Student: The site has an exposed methionine in a loop, amid acidic side chains. What protein is this?

Tutor: A halobacterial output domain-containing protein from Natronococcus, or possibly one domain of it. Every structure and binding outcome here is computed, not measured.

Student: The target sequence is: MALETYRLEVQGSETGLDADVYDDEEMIEESTHVSYEDFDAAATEGAAEVSKNEAVTADVTDVDIQVQRDGTAFTFELLGDRETLATIRVDDEE

The starting 65-residue minibinder is: PSERERRRATMRYLFEQVMALRAAGRSNAFIRRFIDRLIRALPASAPFRERVGRLWQRMLERLLQ

Co-folded model of the target and the binder:
């Protein structure tokens, strides 16, 4: 394996949040959807306006996305070989 | 090759097909059906095909807006 740059992107919609991981050729490596209903959360005004990105360069054999709910916030972690490489937090108050 | 390497190669192959179809002027509906057919025909396990399908559904949402 070699060093590659991965980009974690989180985008909002009326029903939840989409988290995608892209490689340095903008090909999708992993994706997950968080439904506000599944996390017992209400959609908020402006949820569709969420758009956040984090990039990281790492030499890994596998990538994944973890999602956690903490109060009103969703935390998305890009994992590489079970190690957190990047984090995006989406909070109602922001 | 590892399953990850096989998936990445498959995703790139599908990307090339989408770009070629767009260059040929095919409709978004045609491209979606064509890609679905290719994924269903992959000589691979059902979980592999399901993962490729899920990722490409997301990829197409962004490419064919």
């Amino acid at each position: 394996m070699a060093l590659e740059t991965y980009r974690l992107e989180v985008q909002g919609s009326e029903t939840g949040l989409d988290a995608d991981v892209y490689d340095d050729e903008e090909m999708i490596e992993e994706s997950t959807h968080v439904s506000y209903e599944d996390f017992d959360a209400a959609a908020t005004e402006g949820a569709a306006e969420v758009s956040k990105n984090e990039a990281v360069t790492a030499d890994v054999t596998d990538v994944d996305i973890q999602v956690q709910r903490d109060g009103t916030a969703f935390t998305f972690e890009l994992l590489g070989d079970r190690e957190t490489l990047a984090t995006i937090r989406v909070d109602d108050e922001e | 090759p590892s399953e990850r390497e096989r998936r990445r190669a498959t995703m790139r192959y599908l990307f090339e097909q989408v770009m070629a179809l767009r260059a040929a002027g095919r409709s978004n509906a045609f491209i979606r059906r064509f890609i679905d057919r290719l994924i269903r025909a992959l000589p691979a396990s059902a979980p592999f095909r399901e993962r490729v399908g899920r990722l490409w559904q997301r990829m197409l949402e962004r490419l064919l807006q």

How do they meet?

Tutor: The binder's first and third helices lie against the target's strands and loops, including that methionine, Met27. Each design is compared with the parent sequence, the best so far.

Student: Do the binder substitutions Val18 to Ala, Phe34 to Glu and Trp56 to Phe make it stronger or weaker?

Tutor: Stronger, by prediction, so this becomes the parent sequence. Trp56 only grazes the target's Met27, and none of the new residues keeps a steady contact. The contacts don't explain the gain, and no single substitution can take credit.

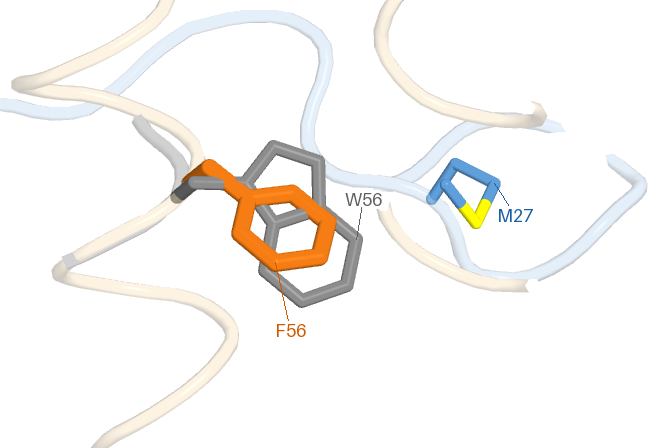
Trp56 to Phe near Met27, with the old side chain gray, the new one orange and target residues blue. The close-ups each come from a single predicted structure, whose polar contacts are dashed; only those that persist from model to model count as bonds in the text.

Student: Any binding benefit from Arg7 to Tyr, in helix 1?

Tutor: None; it is a large predicted liability. A salt bridge to the target's Glu29 gives way to a hydrogen bond with its Ile28 backbone, and the binder's Phe15 and Arg51 lose contacts. This acidic spot probably prefers a positive charge.

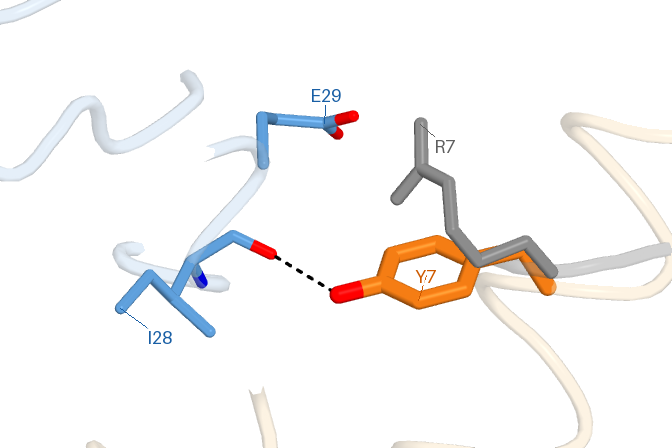
Arg7 to Tyr, with target Ile28 and Glu29.

Student: Is Arg51 to Pro, in helix 3, likely to hurt?

Tutor: Yes, it is predicted to. The salt bridge to the target's Glu30 disappears with nothing in its place, and proline may also distort the helix.

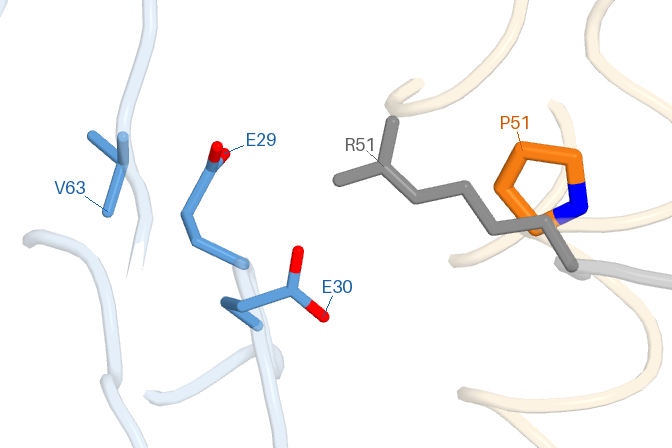
Arg51 to Pro, with target Glu29, Glu30 and Val63.

Student: Does Arg54 to Gln make a better binder?

Tutor: No, a worse one in the model. Arginine pairs with the target's Glu30 and hydrogen-bonds to its Ser31 backbone. Glutamine holds neither, probably because it is shorter and uncharged.

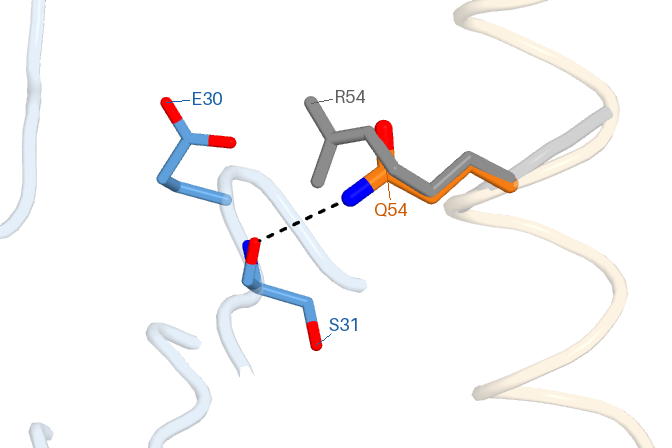
Arg54 to Gln, with target Glu30 and Ser31.

Student: Does binding survive Arg4 to Lys?

Tutor: Yes, predicted binding is about the same, so the parent sequence stays. Lysine loses the salt bridge to the target's Glu29 but keeps hydrogen bonds to Tyr6 and the Val60 backbone. It still rests against Thr61 and now bonds to its backbone, which may compensate.

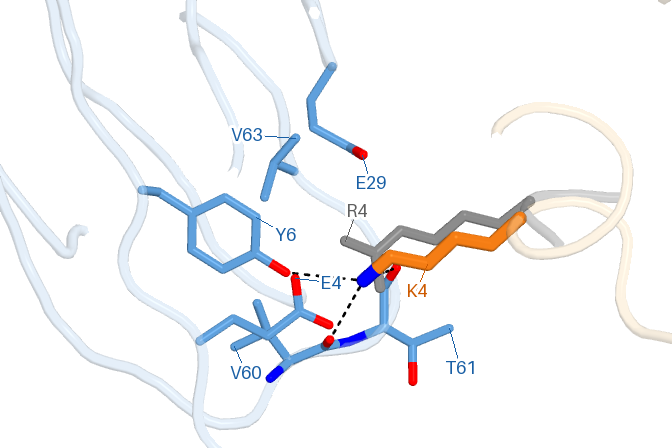
Arg4 to Lys, with target Tyr6, Glu29, Val60 and Thr61.

Student: Stronger or weaker with Arg12 to Ser, Arg51 to Leu and Leu55 to Tyr?

Tutor: Far weaker, by prediction, with no reliable placement on the target. The arginines normally pair with its Glu25 and Glu30, while Leu55 nestles against Ile28, Glu30 and Ser31. Lost charge or crowding could be responsible.

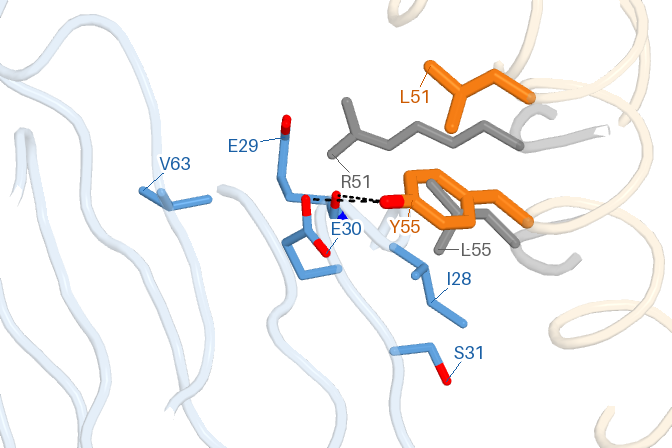
Leu55 to Tyr and Arg51 to Leu, with target Ile28, Glu30 and Ser31.

Student: Any benefit from Arg62 to Ser?

Tutor: None; it is a predicted liability. From helix 3, arginine reaches the target's Glu9 and Asp20 with salt bridges, and Gln11 and Tyr22 with hydrogen bonds. Serine, presumably too short, holds none of them.

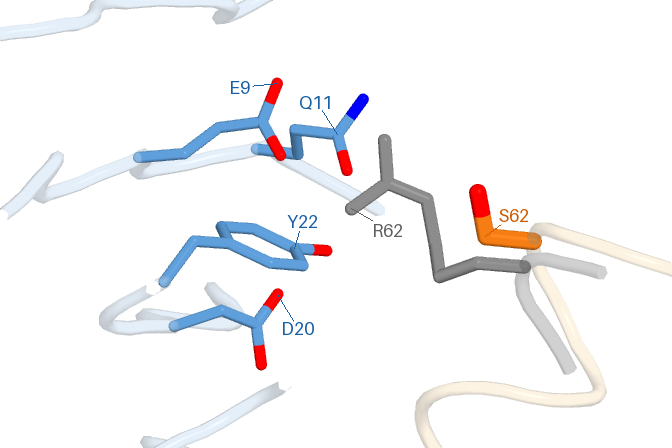
Arg62 to Ser, with target Glu9, Gln11, Asp20 and Tyr22.

Student: Is Arg8 to His likely to hurt?

Tutor: Yes, modelled binding weakens. Arginine bridges the target's Glu4, Asp23 and Glu29. Histidine, mostly neutral, only hydrogen-bonds to Glu29 and leans on Met27. The binder's Arg4 also slips away from Tyr6, Val60 and Thr61.

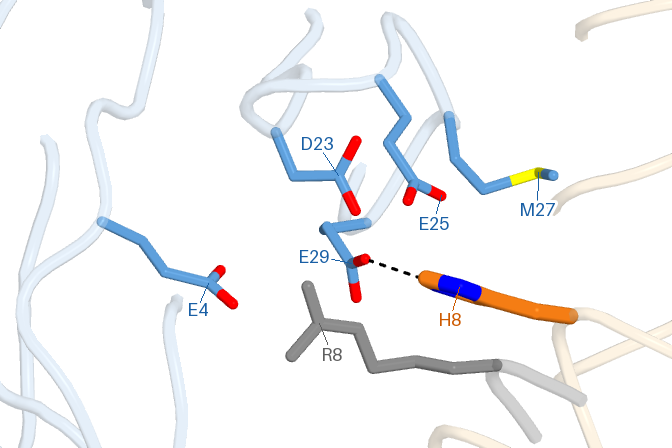
Arg8 to His, with target Glu4, Asp23, Met27 and Glu29.

Student: Does Met59 to Gln make a better binder?

Tutor: Yes, the model says it does, and this becomes the parent sequence. Glutamine keeps methionine's contact with the target's Met27 and Ile28 while adding hydrogen bonds to the Glu26 and Ile28 backbone. Its amide probably helps by satisfying the loop's exposed polar groups.

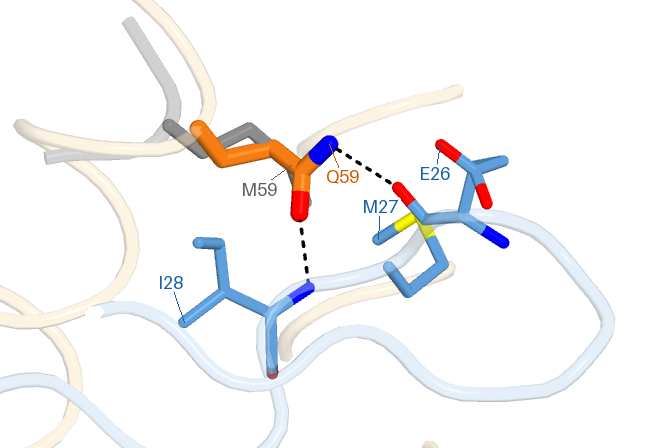
Met59 to Gln, with target Glu26, Met27 and Ile28.

Student: Does binding survive Arg7 to Gln, Arg51 to Leu and Arg62 to Lys?

Tutor: No, it is expected to weaken. Gln7 trades the salt bridge with the target's Glu29 for a bond to its backbone, and Leu51 lets go of Glu30. Lys62 keeps arginine's polar partners but no longer lies against Tyr22. Any of these could contribute.

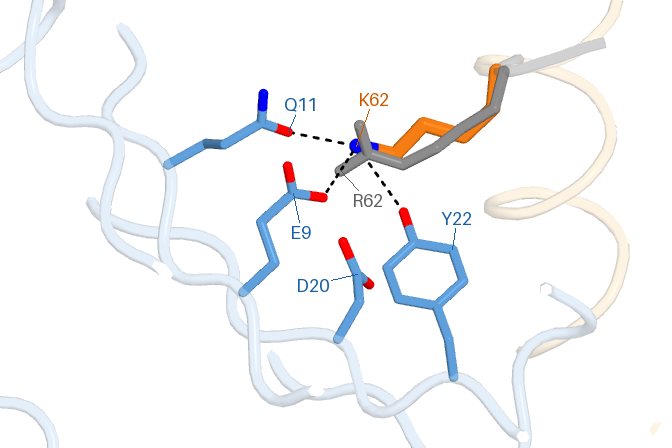
Arg62 to Lys, with target Glu9, Gln11, Asp20 and Tyr22.

Student: Stronger or weaker with Arg51 to Tyr, Arg58 to Asn and Gln59 to Val?

Tutor: Far weaker in the prediction, which finds no convincing bound arrangement. In the parent sequence, Arg51 pairs with the target's Glu30, Arg58 with Asp18 and Asp20, and Gln59 bonds to the loop backbone. The replacements lack those charges, and valine's side chain cannot hydrogen-bond, but blame can't be assigned individually.

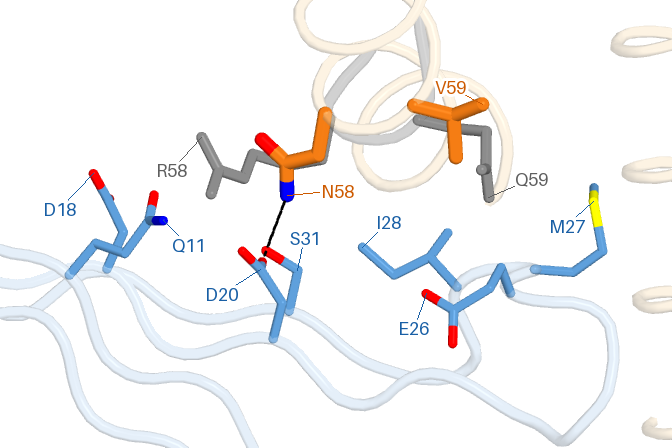
Arg58 to Asn and Gln59 to Val, with target Asp18, Asp20, Glu26, Met27 and Ile28.

Student: Any benefit from Arg8 to Glu?

Tutor: None; predicted binding drops. The salt bridges vanish, and a negative charge now sits beside the target's Asp23 and Glu29, which likely repel it.

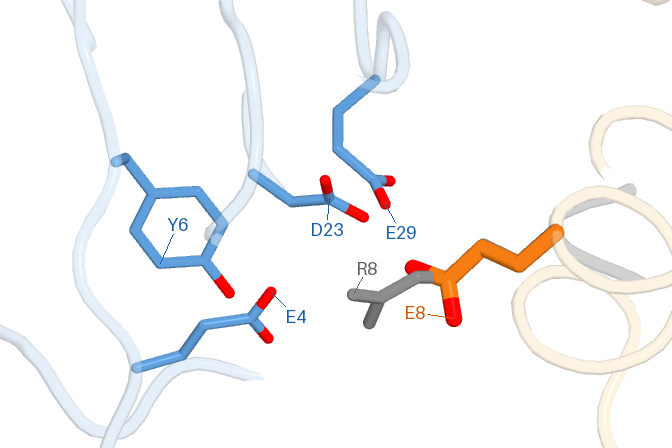
Arg8 to Glu, with target Glu4, Asp23 and Glu29.

Student: Is Phe15 to Tyr likely to hurt?

Tutor: No, the predicted interaction stays about the same. Either ring lies against the target's Met27, and the hydroxyl finds no partner there. Phe15 is kept.

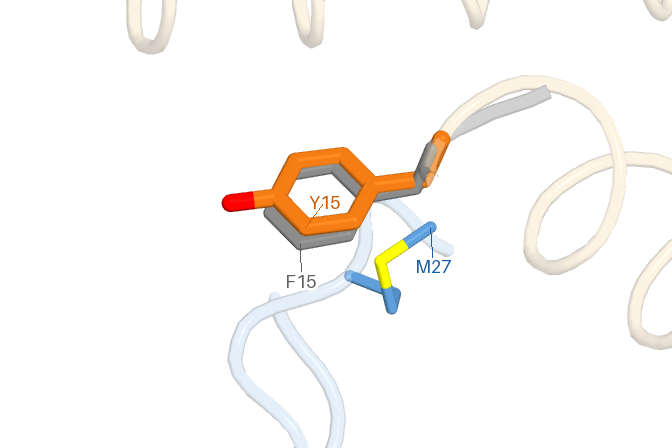
Phe15 to Tyr, with target Met27.

Student: Do Met11 to Phe, Arg51 to Ala and Glu61 to Ala make a better binder?

Tutor: No, a far worse one, by prediction. Phe11 presses against the target's Met27 and Ile28, which methionine only brushes, while Ala51 loses Glu30. Position 61 has no steady contact either way. Added hydrophobic contact evidently doesn't guarantee a gain.

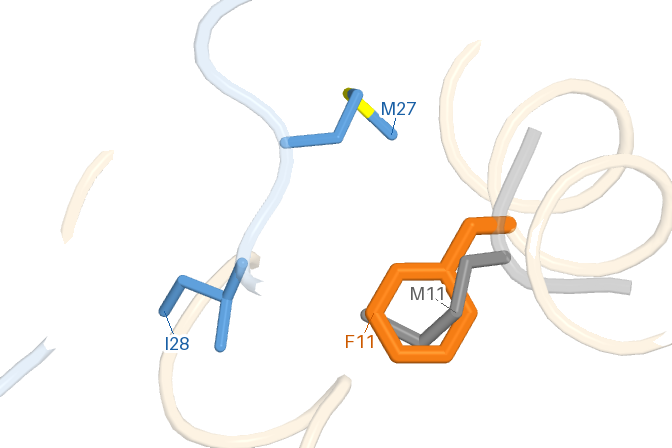
Met11 to Phe, with target Met27 and Ile28.

Student: Does binding survive Arg51 to Lys?

Tutor: Yes, essentially intact in the model. Lysine keeps the salt bridge to the target's Glu30, so it seems an adequate stand-in. The parent sequence stays.

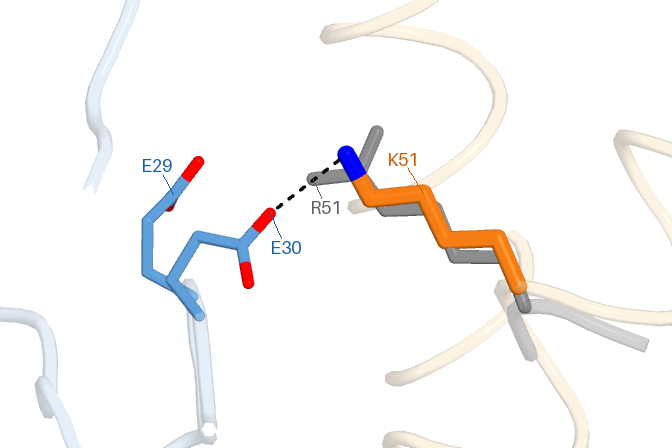
Arg51 to Lys, with target Glu29 and Glu30.

Student: Stronger or weaker with Phe15 to Trp, Arg58 to Phe and Arg62 to Tyr?

Tutor: Far weaker, as computed. Trp15 still meets the target's Met27, Phe58 rests on Ile28 and Ser31, and Tyr62 touches Tyr22 and hydrogen-bonds to Asp20. But the salt bridges to Glu9, Asp18 and Asp20 are gone, and the rings probably cannot make up for them.

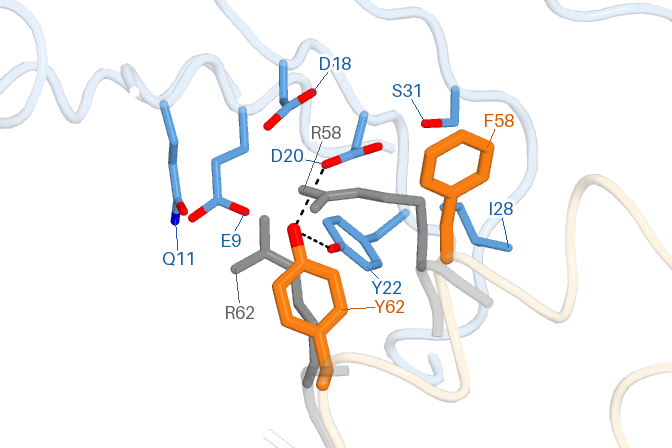
Arg58 to Phe and Arg62 to Tyr, with target Glu9, Asp18, Asp20, Tyr22, Ile28 and Ser31.

Student: Any benefit from Arg8 to Lys?

Tutor: None; it is a predicted liability despite keeping the charge. Lysine pairs with the target's Asp23 and Glu29 but misses Glu4. Arginine's broad guanidinium group seems better able to span the cluster.

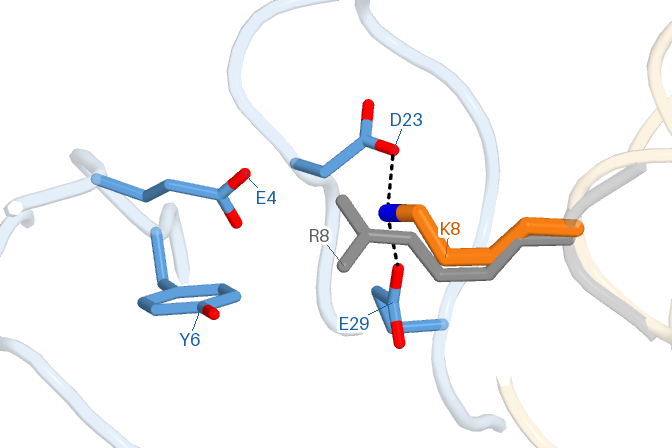
Arg8 to Lys, with target Glu4, Asp23 and Glu29.

Student: Is Arg51 to Tyr, on its own, likely to hurt?

Tutor: No, predicted binding is about the same. Tyrosine replaces the salt bridge by lying against the target's Glu30 and hydrogen-bonding to it, so contact may matter more than charge here. This suggests that the earlier loss with Tyr51 involved Asn58, Val59 or both.

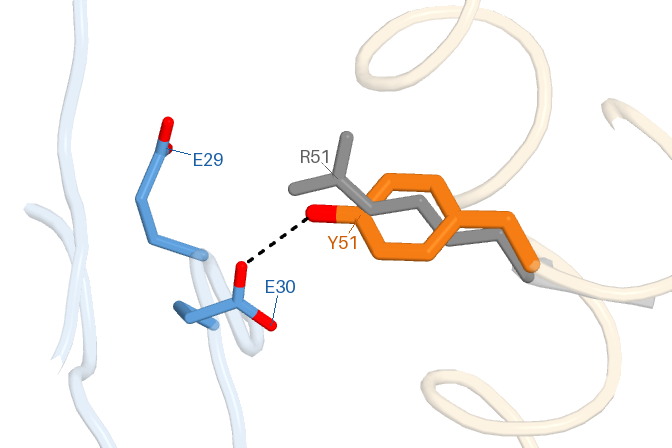
Arg51 to Tyr, with target Glu29 and Glu30.

Student: Which design is best overall?

Tutor: The one carrying Val18 to Ala, Phe34 to Glu, Trp56 to Phe and Met59 to Gln, which is predicted to bind far better than the start: PSERERRRATMRYLFEQAMALRAAGRSNAFIRREIDRLIRALPASAPFRERVGRLFQRQLERLLQ

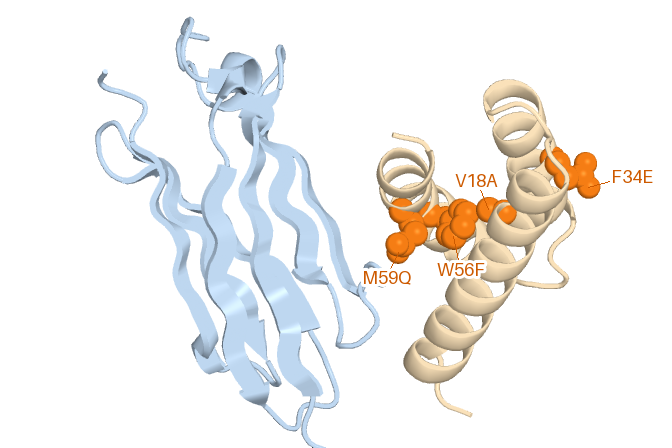
The whole final complex, with the target pale blue, the binder pale orange and side chains that differ from the start as orange spheres.

Student: So what does this target want from a binder?

Tutor: The predictions favor long, positive side chains facing its acids: binder Arg7 at Glu29, Arg8 across Glu4, Asp23 and Glu29, Arg54 at Glu30, and Arg62 at Glu9 and Asp20. Binder Arg12, Leu55 and Arg58 also line the interface, though they were changed only in combinations.

At the target's Met27 loop, they favor Gln59 on the binder, which combines close contact with backbone hydrogen bonds, and accept Phe or Tyr at 15. Position 4 takes Arg or Lys, and position 51 takes Arg, Lys or Tyr, all of which engage Glu30.

They argue against proline at 51, against His, Glu or even Lys at 8, and against trading the arginines at 7, 54 or 62 for uncharged side chains.